User: The target is a DUF4760 domain-containing protein from Pseudomonas: MSCEGVLFWIEHHPGLASWVQAVGSIGAIVGAFAISSGQNRRQGRLAKRTAIDRFDAYCAVIKNAVESAESVSGLARDKAAYFEFRSVWEKYLGESFKTSLEAAKAILVHDLADYKLVVYYSGLMGSIYKMHYEVEKYMAATPSPDATSKAYDDLKQLSTLINFDWIQFQERAELKRIRMKR

The starting minibinder has 65 residues: SEKEEEAASIFQGAALSYQYPLYLIAKEVVESGSDTLNEDQKKKKKKAEDALDKAIEKIDDILNN

In silico complex, binder last:
């Protein structure tokens, strides 16, 4: 797949465009593999315990963001009325959603140090960012059954994408933990 | 370096080429009201996963040569 082929797909599939912006620095991940290999050999045992603890912290931060997104999508799946959604968002979910997303966004992608984890992380961040945008758009719109139906379909689609990537992330992360303990 | 730029380009393309089929599957699931993937969707998802694996192998080859 070429870079030009990818751009063609983005231009002809408008649901992907805003989410592509969440892909992290790909070049840093390439460099991180080379640096990590050299450093691990020189400081393996002490760096190994520290690296495992740091990795678990990153996974927990990403998990919090995913759970926050599932709380939002739960309202859509439960077919909450506009007023109910607005009340829950303004009073309870909005701040925690934004805070957990910002915390997950702060993760340095080269600290994941695995190409698949970066792909899954990028998909998660893109879908959660898009979910925030869709909620804000829904809250700004004039309430109507059509507006609610479209917003909730979009939120459910994003939740499905998050679940695809979250399952893959967790499976890959477990393999990485096993390799790191050796 | 030129190797790192090439690898980054391939990686960016691979990530989006993996994510696009999943976007289409997720849309189909919501439109059908289903909570599970049908056999065609499972096949498409596996194809996207396999293509990602192949792209990562190519990146590793570039960086190790």
């Amino acid at each position: 797949m070429s870079c030009e082929g990818v751009l063609f797909w983005i231009e002809h599939h408008p649901g992907l465009a805003s989410w592509v912006q969440a892909v992290g620095s790909i070049g840093a991940i390439v460099g991180a593999f080379a640096i990590s290999s050299g450093q691990n050999r020189r400081q393996g045992r002490l760096a190994k315990r520290t690296a495992i603890d740091r990795f678990d912290a990153y996974c927990a931060v990403i998990k919090n963001a995913v759970e926050s997104a599932e709380s939002v999508s739960g309202l859509a799946r439960d077919k909450a009325a506009y007023f109910e959604f607005r009340s829950v968002w303004e009073k309870y979910l909005g701040e925690s959603f934004k805070t957990s997303l910002e915390a997950a966004k702060a993760i340095l992608v080269h600290d994941l140090a695995d190409y698949k984890l970066v792909v899954y992380y990028s998909g998660l961040m893109g879908s959660i960012y898009k979910m925030h945008y869709e909620v804000e758009k829904y809250m700004a719109a004039t309430p109507s059954p059509d507006a609610t139906s479209k917003a909730y379909d979009d939120l459910k689609q994003l939740s499905t994408l998050i679940n695809f990537d979250w399952i893959q992330f967790q499976e890959r992360a477990e393999l990485k933990r096993i390799r790191m303990k050796r | 370096s030129e190797k790192e730029e090439e690898a980054a380009s391939i990686f960016q393309g691979a990530a989006l080429s993996y994510q696009y089929p999943l976007y289409l599957i997720a849309k189909e699931v919501v439109e059908s009201g289903s909570d599970t993937l049908n056999e065609d969707q499972k096949k498409k998802k596996k194809k996207a996963e396999d293509a990602l694996d192949k792209a990562i192998e190519k990146i590793d080859d570039i960086l190790n040569n």

Where does it sit?

Expert: Its two helices lie against a helical surface. Helix 1 runs past target V119 and W19 toward L161 and F164, while helix 2 meets target Y115 and K116. All structures and binding verdicts here come from computation, not experiment.

User: Does Y20→W/E49→Q/L63→V reduce binding?

Expert: In helix 1, Y20 touches target W9 and H13; in helix 2, E49 and L63 graze target Q168 and Y115, respectively. Predicted binding falls sharply. The binder shifts, and W20 finds no steady partner, though Q49 hydrogen-bonds to target Q168. No mutation can be blamed individually.

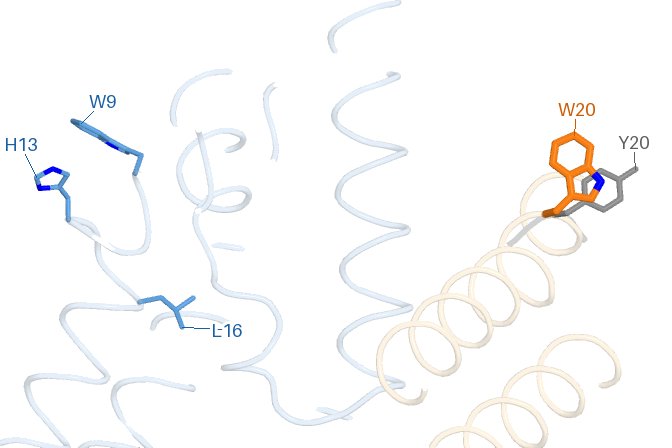
Y20→W is shown with the old side chain gray, the new one orange, and target W9, H13 and L16 blue. In every panel, a dashed line is a polar contact in that particular model; only those that persist from model to model count as bonds in the text.

User: I'm tempted to drop Q19→E/K27→I. Would I miss a better binder?

Expert: These helix 1 residues meet target W19 and Q157, respectively. Drop it; predicted binding declines steeply. No reliable pose emerges, possibly because glutamate brings charge into a partly buried spot.

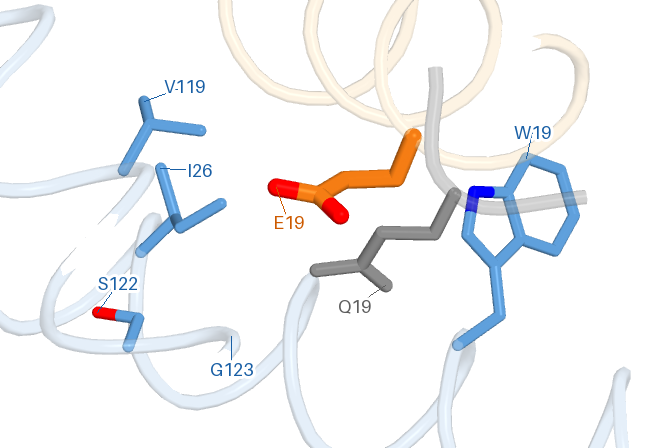
Q19→E is shown with target W19, I26, V119, S122 and G123.

User: Is the binder worse after A26→G/K45→H?

Expert: A26 in helix 1 rests against target T160 and L161, and K45 in helix 2 against target F164. Yes, it is predicted to bind worse. G26 only skims the surface, and H45 meets target Q168. Glycine may cost both packing and helix stability.

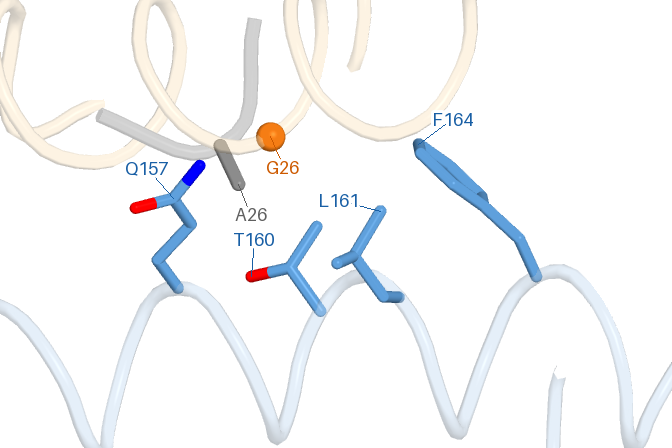
A26→G is shown with target Q157, T160, L161 and F164.

User: Assess whether E4→K damages binding.

Expert: E4, early in helix 1, has no steady target contact. Predicted binding improves, making this the best design so far. K4 brushes target I35, while binder L16 gains target V23 and binder L63 gains target I35. The benefit may come indirectly, from better seating.

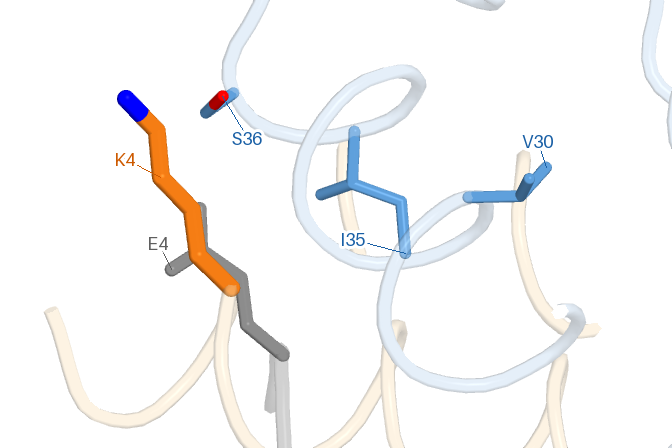
E4→K is shown with target V30, I35 and S36.

User: With K4 kept, does E49→Q reduce binding?

Expert: E49 only grazes target Q168. Yes, predicted binding drops greatly. Q49 has no steady partner, the pose shifts, and binder K45 leaves target F164. The charge may matter, but the faint original contact doesn't explain such a loss.

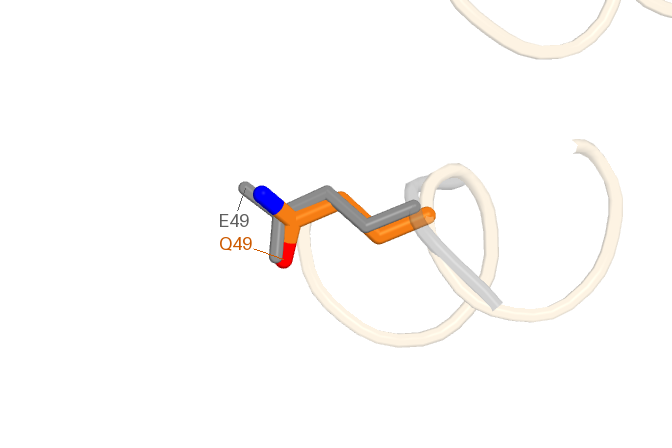
E49→Q is shown with the old binder laid onto the new pose.

User: Would skipping Q19→H/E49→Q mean missing a better binder?

Expert: Q19 touches target W19, V23 and G123 and hydrogen-bonds to target D165 and the V119 backbone; E49 grazes target Q168. No, predicted binding is about the same, so neither mutation is adopted. H19 retains the bond to target D165, and Q49 bonds to target Y120. Histidine apparently offsets the cost of E49→Q.

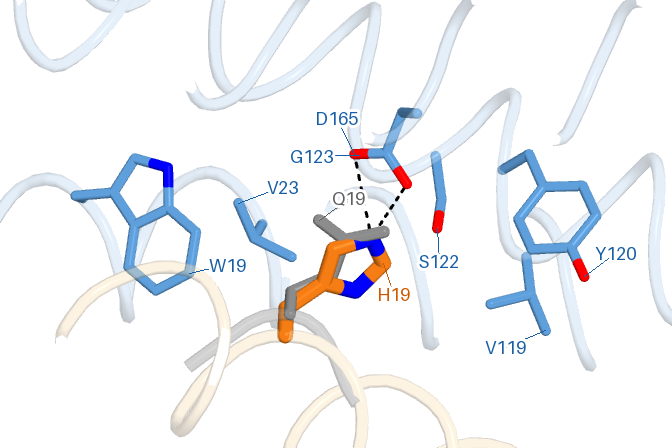
Q19→H is shown with target W19, V23, V119, G123 and D165.

User: Is the K27→Y candidate worse than the best design so far?

Expert: K27 lies against target Q157. No, modelled binding is similar, and lysine stays. Tyrosine meets the same residue, suggesting that this contact needs no positive charge.

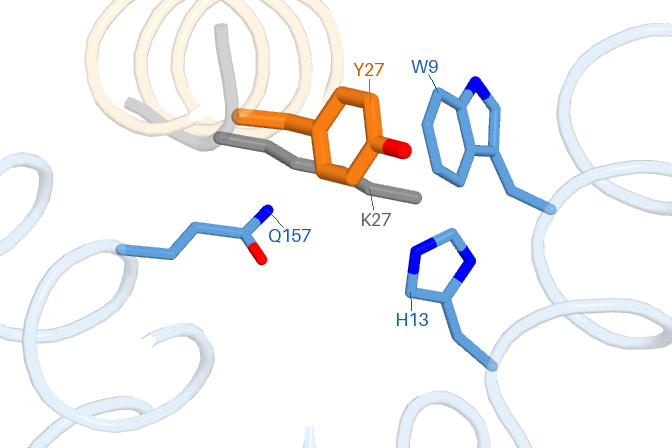
K27→Y is shown with target W9, H13 and Q157.

User: Assess whether L52→Y/D53→E damages binding.

Expert: In helix 2, L52 touches target V119 and D53 forms a salt bridge with target K116. Predicted binding suffers badly, with no dependable pose. The bulky ring may not fit, or the longer acid may misplace its charge.

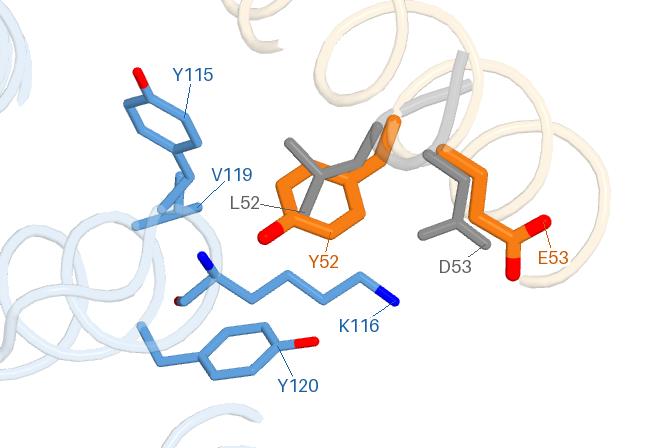
L52→Y/D53→E is overlaid on the earlier pose, with target Y115, K116, V119 and Y120.

User: Does Q12→V/I56→L/K58→I reduce binding?

Expert: Q12 in helix 1 touches target A28 and hydrogen-bonds to the target G24 backbone. In helix 2, I56 meets target Y115 and K116, while K58 has no steady partner. Yes, computed binding is much weaker. L56 keeps its contacts, but neither V12 nor I58 engages. Losing glutamine's reach is a plausible cause, as is valine's poor fit in helices.

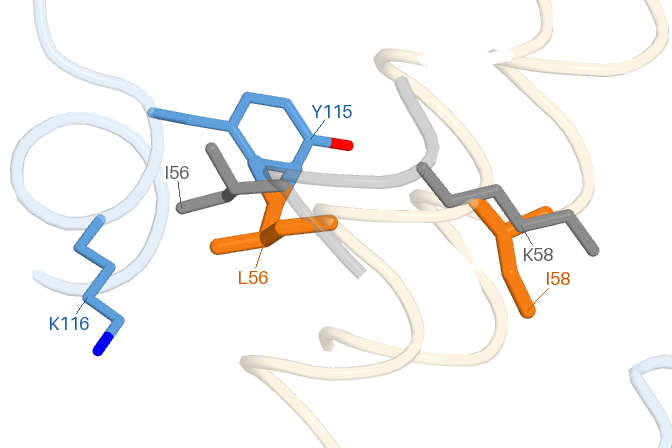
I56→L/K58→I is shown with target Y115 and K116.

User: I'm inclined to drop I59→W. Would I lose a better binder?

Expert: I59 in helix 2 leans on target Y115. No, drop it; predicted binding declines. Tryptophan adds target I35, but the distant binder A26 loses target Q157, so the extra bulk may tilt the binder.

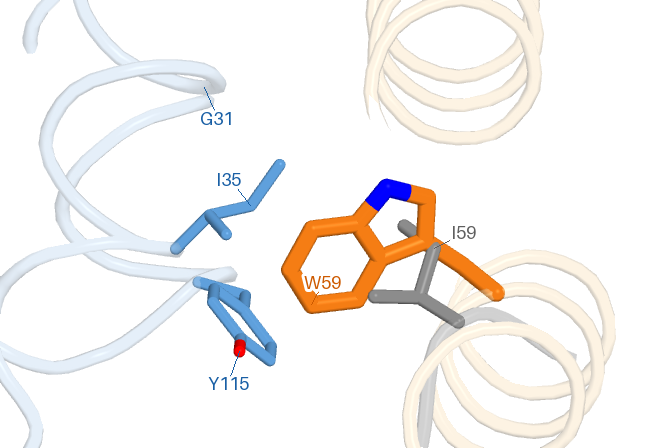
I59→W is shown with target G31, I35 and Y115.

User: Is the binder worse after L52→M?

Expert: L52 sits against target V119. Yes, it is predicted to be far worse, although methionine reaches target K116 and Y120 as well. Leucine's compact, branched shape may matter more than extra contacts.

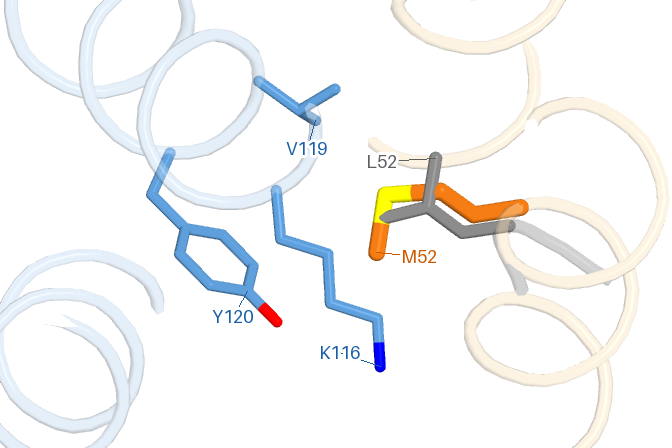
L52→M is shown with target K116, V119 and Y120.

User: Assess whether A15→I/D35→E/K45→L damages binding.

Expert: A15 in helix 1 touches target V119, D35 in the loop has no steady partner, and K45 meets target F164. It doesn't; predicted binding improves, and all three carry forward. I15 spans target G27, V119 and S122, while E35 and L45 make no steady contact. Binder E49 gains a salt bridge to target K116 and a hydrogen bond to target Y120. Isoleucine plausibly fills spare room, though its contribution isn't isolated.

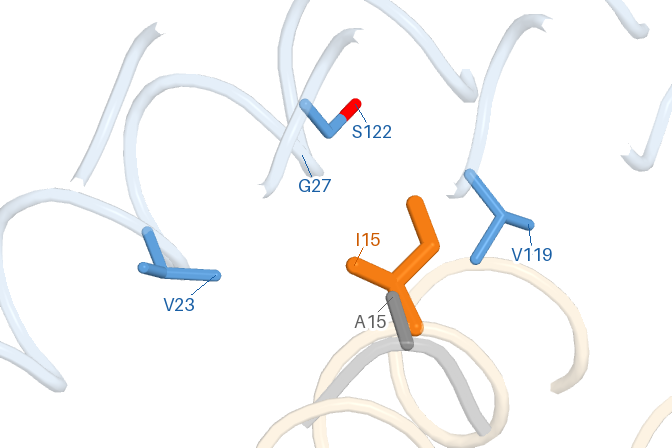
A15→I is shown with target V23, G27, V119 and S122.

User: Does I25→M reduce binding?

Expert: I25 in helix 1 presses against target F164. Yes, predicted binding falls severely, leaving no trustworthy pose. Flexible methionine may support that aromatic ring less well than branched isoleucine.

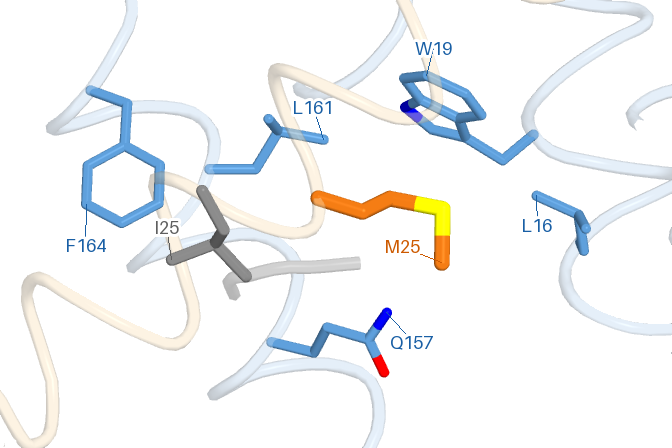
I25→M is overlaid on the earlier pose, with target L16, W19, Q157, L161 and F164.

User: Would dropping K4→W/Y23→I/L52→Q cost me a better binder?

Expert: K4 touches target I35, and L52 target V119. Y23 in helix 1 nestles among target L16, W19, L161 and Q157, hydrogen-bonding to the last. No, drop it; predicted binding is far weaker, without a convincing pose. Removing the tyrosine ring or making position 52 polar could each disrupt packing.

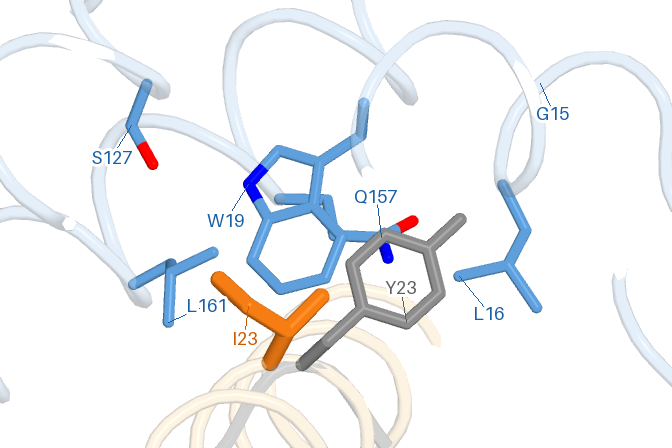
Y23→I is overlaid on the earlier pose, with target L16, W19, Q157 and L161.

User: Is the S17→A/K27→E/L63→Y candidate worse than the best design so far?

Expert: S17 in helix 1 lacks a steady partner, K27 meets target Q157, and L63 brushes target I35 and Y115. Yes, it is modelled as far worse. A17 stays unengaged, E27 keeps its partner, Y63 settles on target I35, and binder L22 loses target L161. These small changes don't clearly explain the decline.

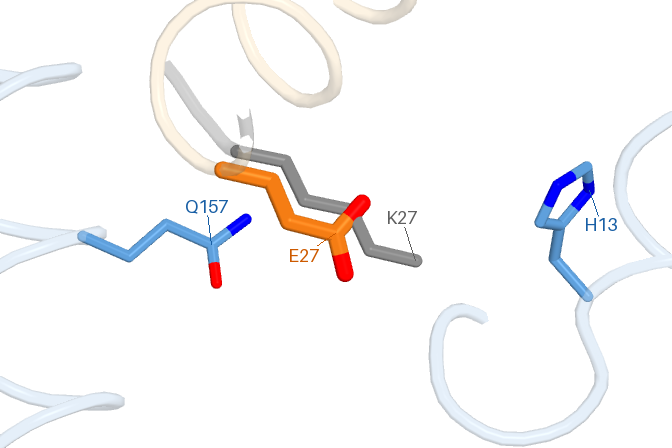
K27→E is shown with target H13 and Q157.

User: Assess whether K4→E/P21→A/I56→L damages binding.

Expert: K4 meets target I35, P21 in helix 1 has no steady partner, and I56 touches target Y115 and K116. It doesn't; predicted binding is stable, and the candidate isn't adopted. E4 grazes target I35, A21 stays unengaged, and L56 keeps its contacts. Replacing a helix-straining proline might compensate for losing K4.

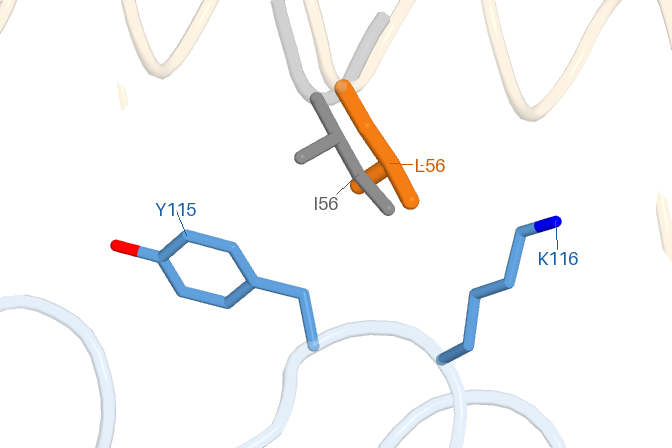
I56→L is shown with target Y115 and K116.

User: Does F11→L/Q19→H reduce binding?

Expert: F11 in helix 1 touches target G31, Y115, V118 and V119; Q19 sits by target W19, bonding to target D165 and the V119 backbone. No, predicted binding increases, and both are kept. L11 meets target G31, I35 and Y115. H19 stays against target W19 and both presses on and bonds to target D165. The pair may fit more snugly, but the credit can't be divided.

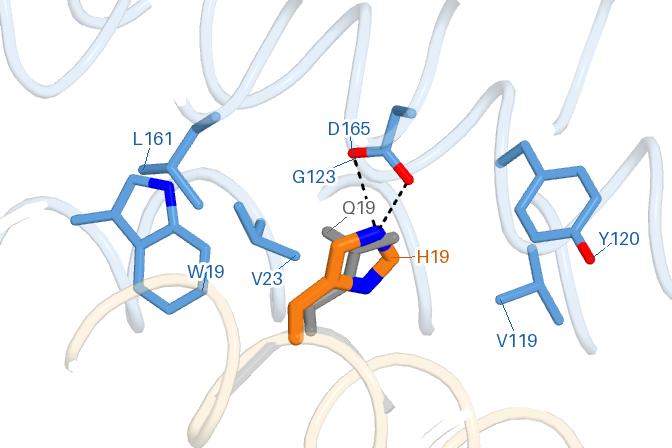
Q19→H is shown with target W19, V119, Y120, G123 and D165.

User: I'm tempted to drop V30→T. Would I miss a better binder?

Expert: V30, late in helix 1, touches target D153, K156 and Q157. No, expected binding is about the same, so valine stays. Threonine keeps target D153 and Q157, suggesting that this polar patch accepts either similarly sized side chain.

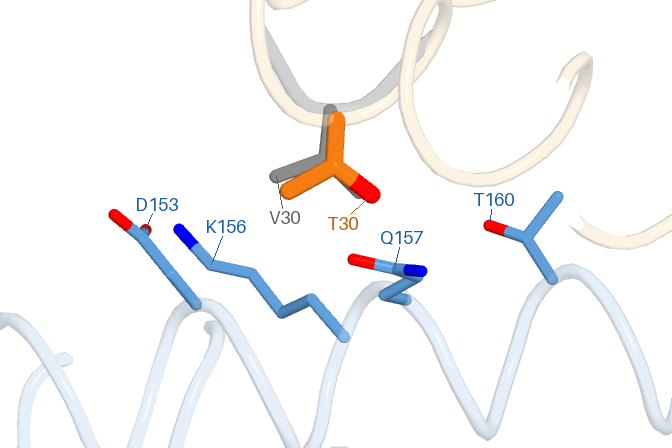
V30→T is shown with target D153, K156, Q157 and T160.

User: Which design comes out best overall?

Expert: The one carrying E4→K/F11→L/A15→I/Q19→H/D35→E/K45→L, predicted to bind far better than the start: SEKKEEAASILQGAILSYHYPLYLIAKEVVESGSETLNEDQKKKLKKAEDALDKAIEKIDDILNN

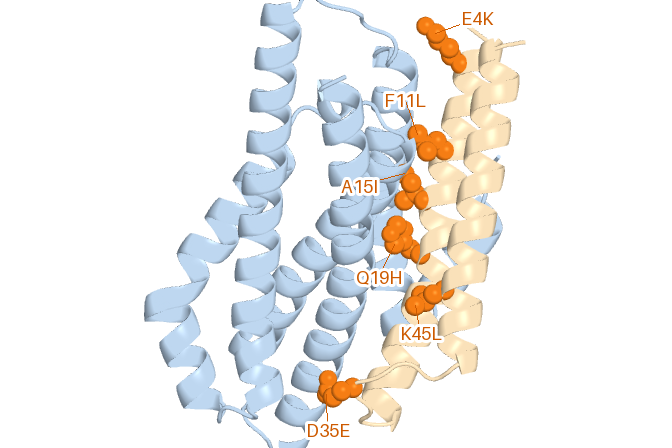
The final complex shows the target in pale blue and the binder in pale orange, with side chains that differ from the start as orange spheres.

User: What does this target want from a binder?

Expert: The predictions favor closely fitted hydrophobic side chains: binder L11, I15 and L52 around target Y115 and V119, and binder L22, I25 and L37 against target F164. They also favor polar rings beside target W19, with binder H19 bonding to target D165 and binder Y23 to the target L16 backbone. The binder's acidic E49 and D53 pair with target K116, and lysine is favored at binder position 4, at least in the starting context.

There appears to be room for tyrosine at binder position 27, threonine at 30 and, in some combinations, leucine at 56. The predictions argue against methionine at 25 or 52, tryptophan at 59, and E49→Q alone. Glutamate at 19 or 27, valine at 12, isoleucine at 23 and glycine at 26 are suspect, though seen only alongside other mutations. Shape seems to count for more than touching additional target residues.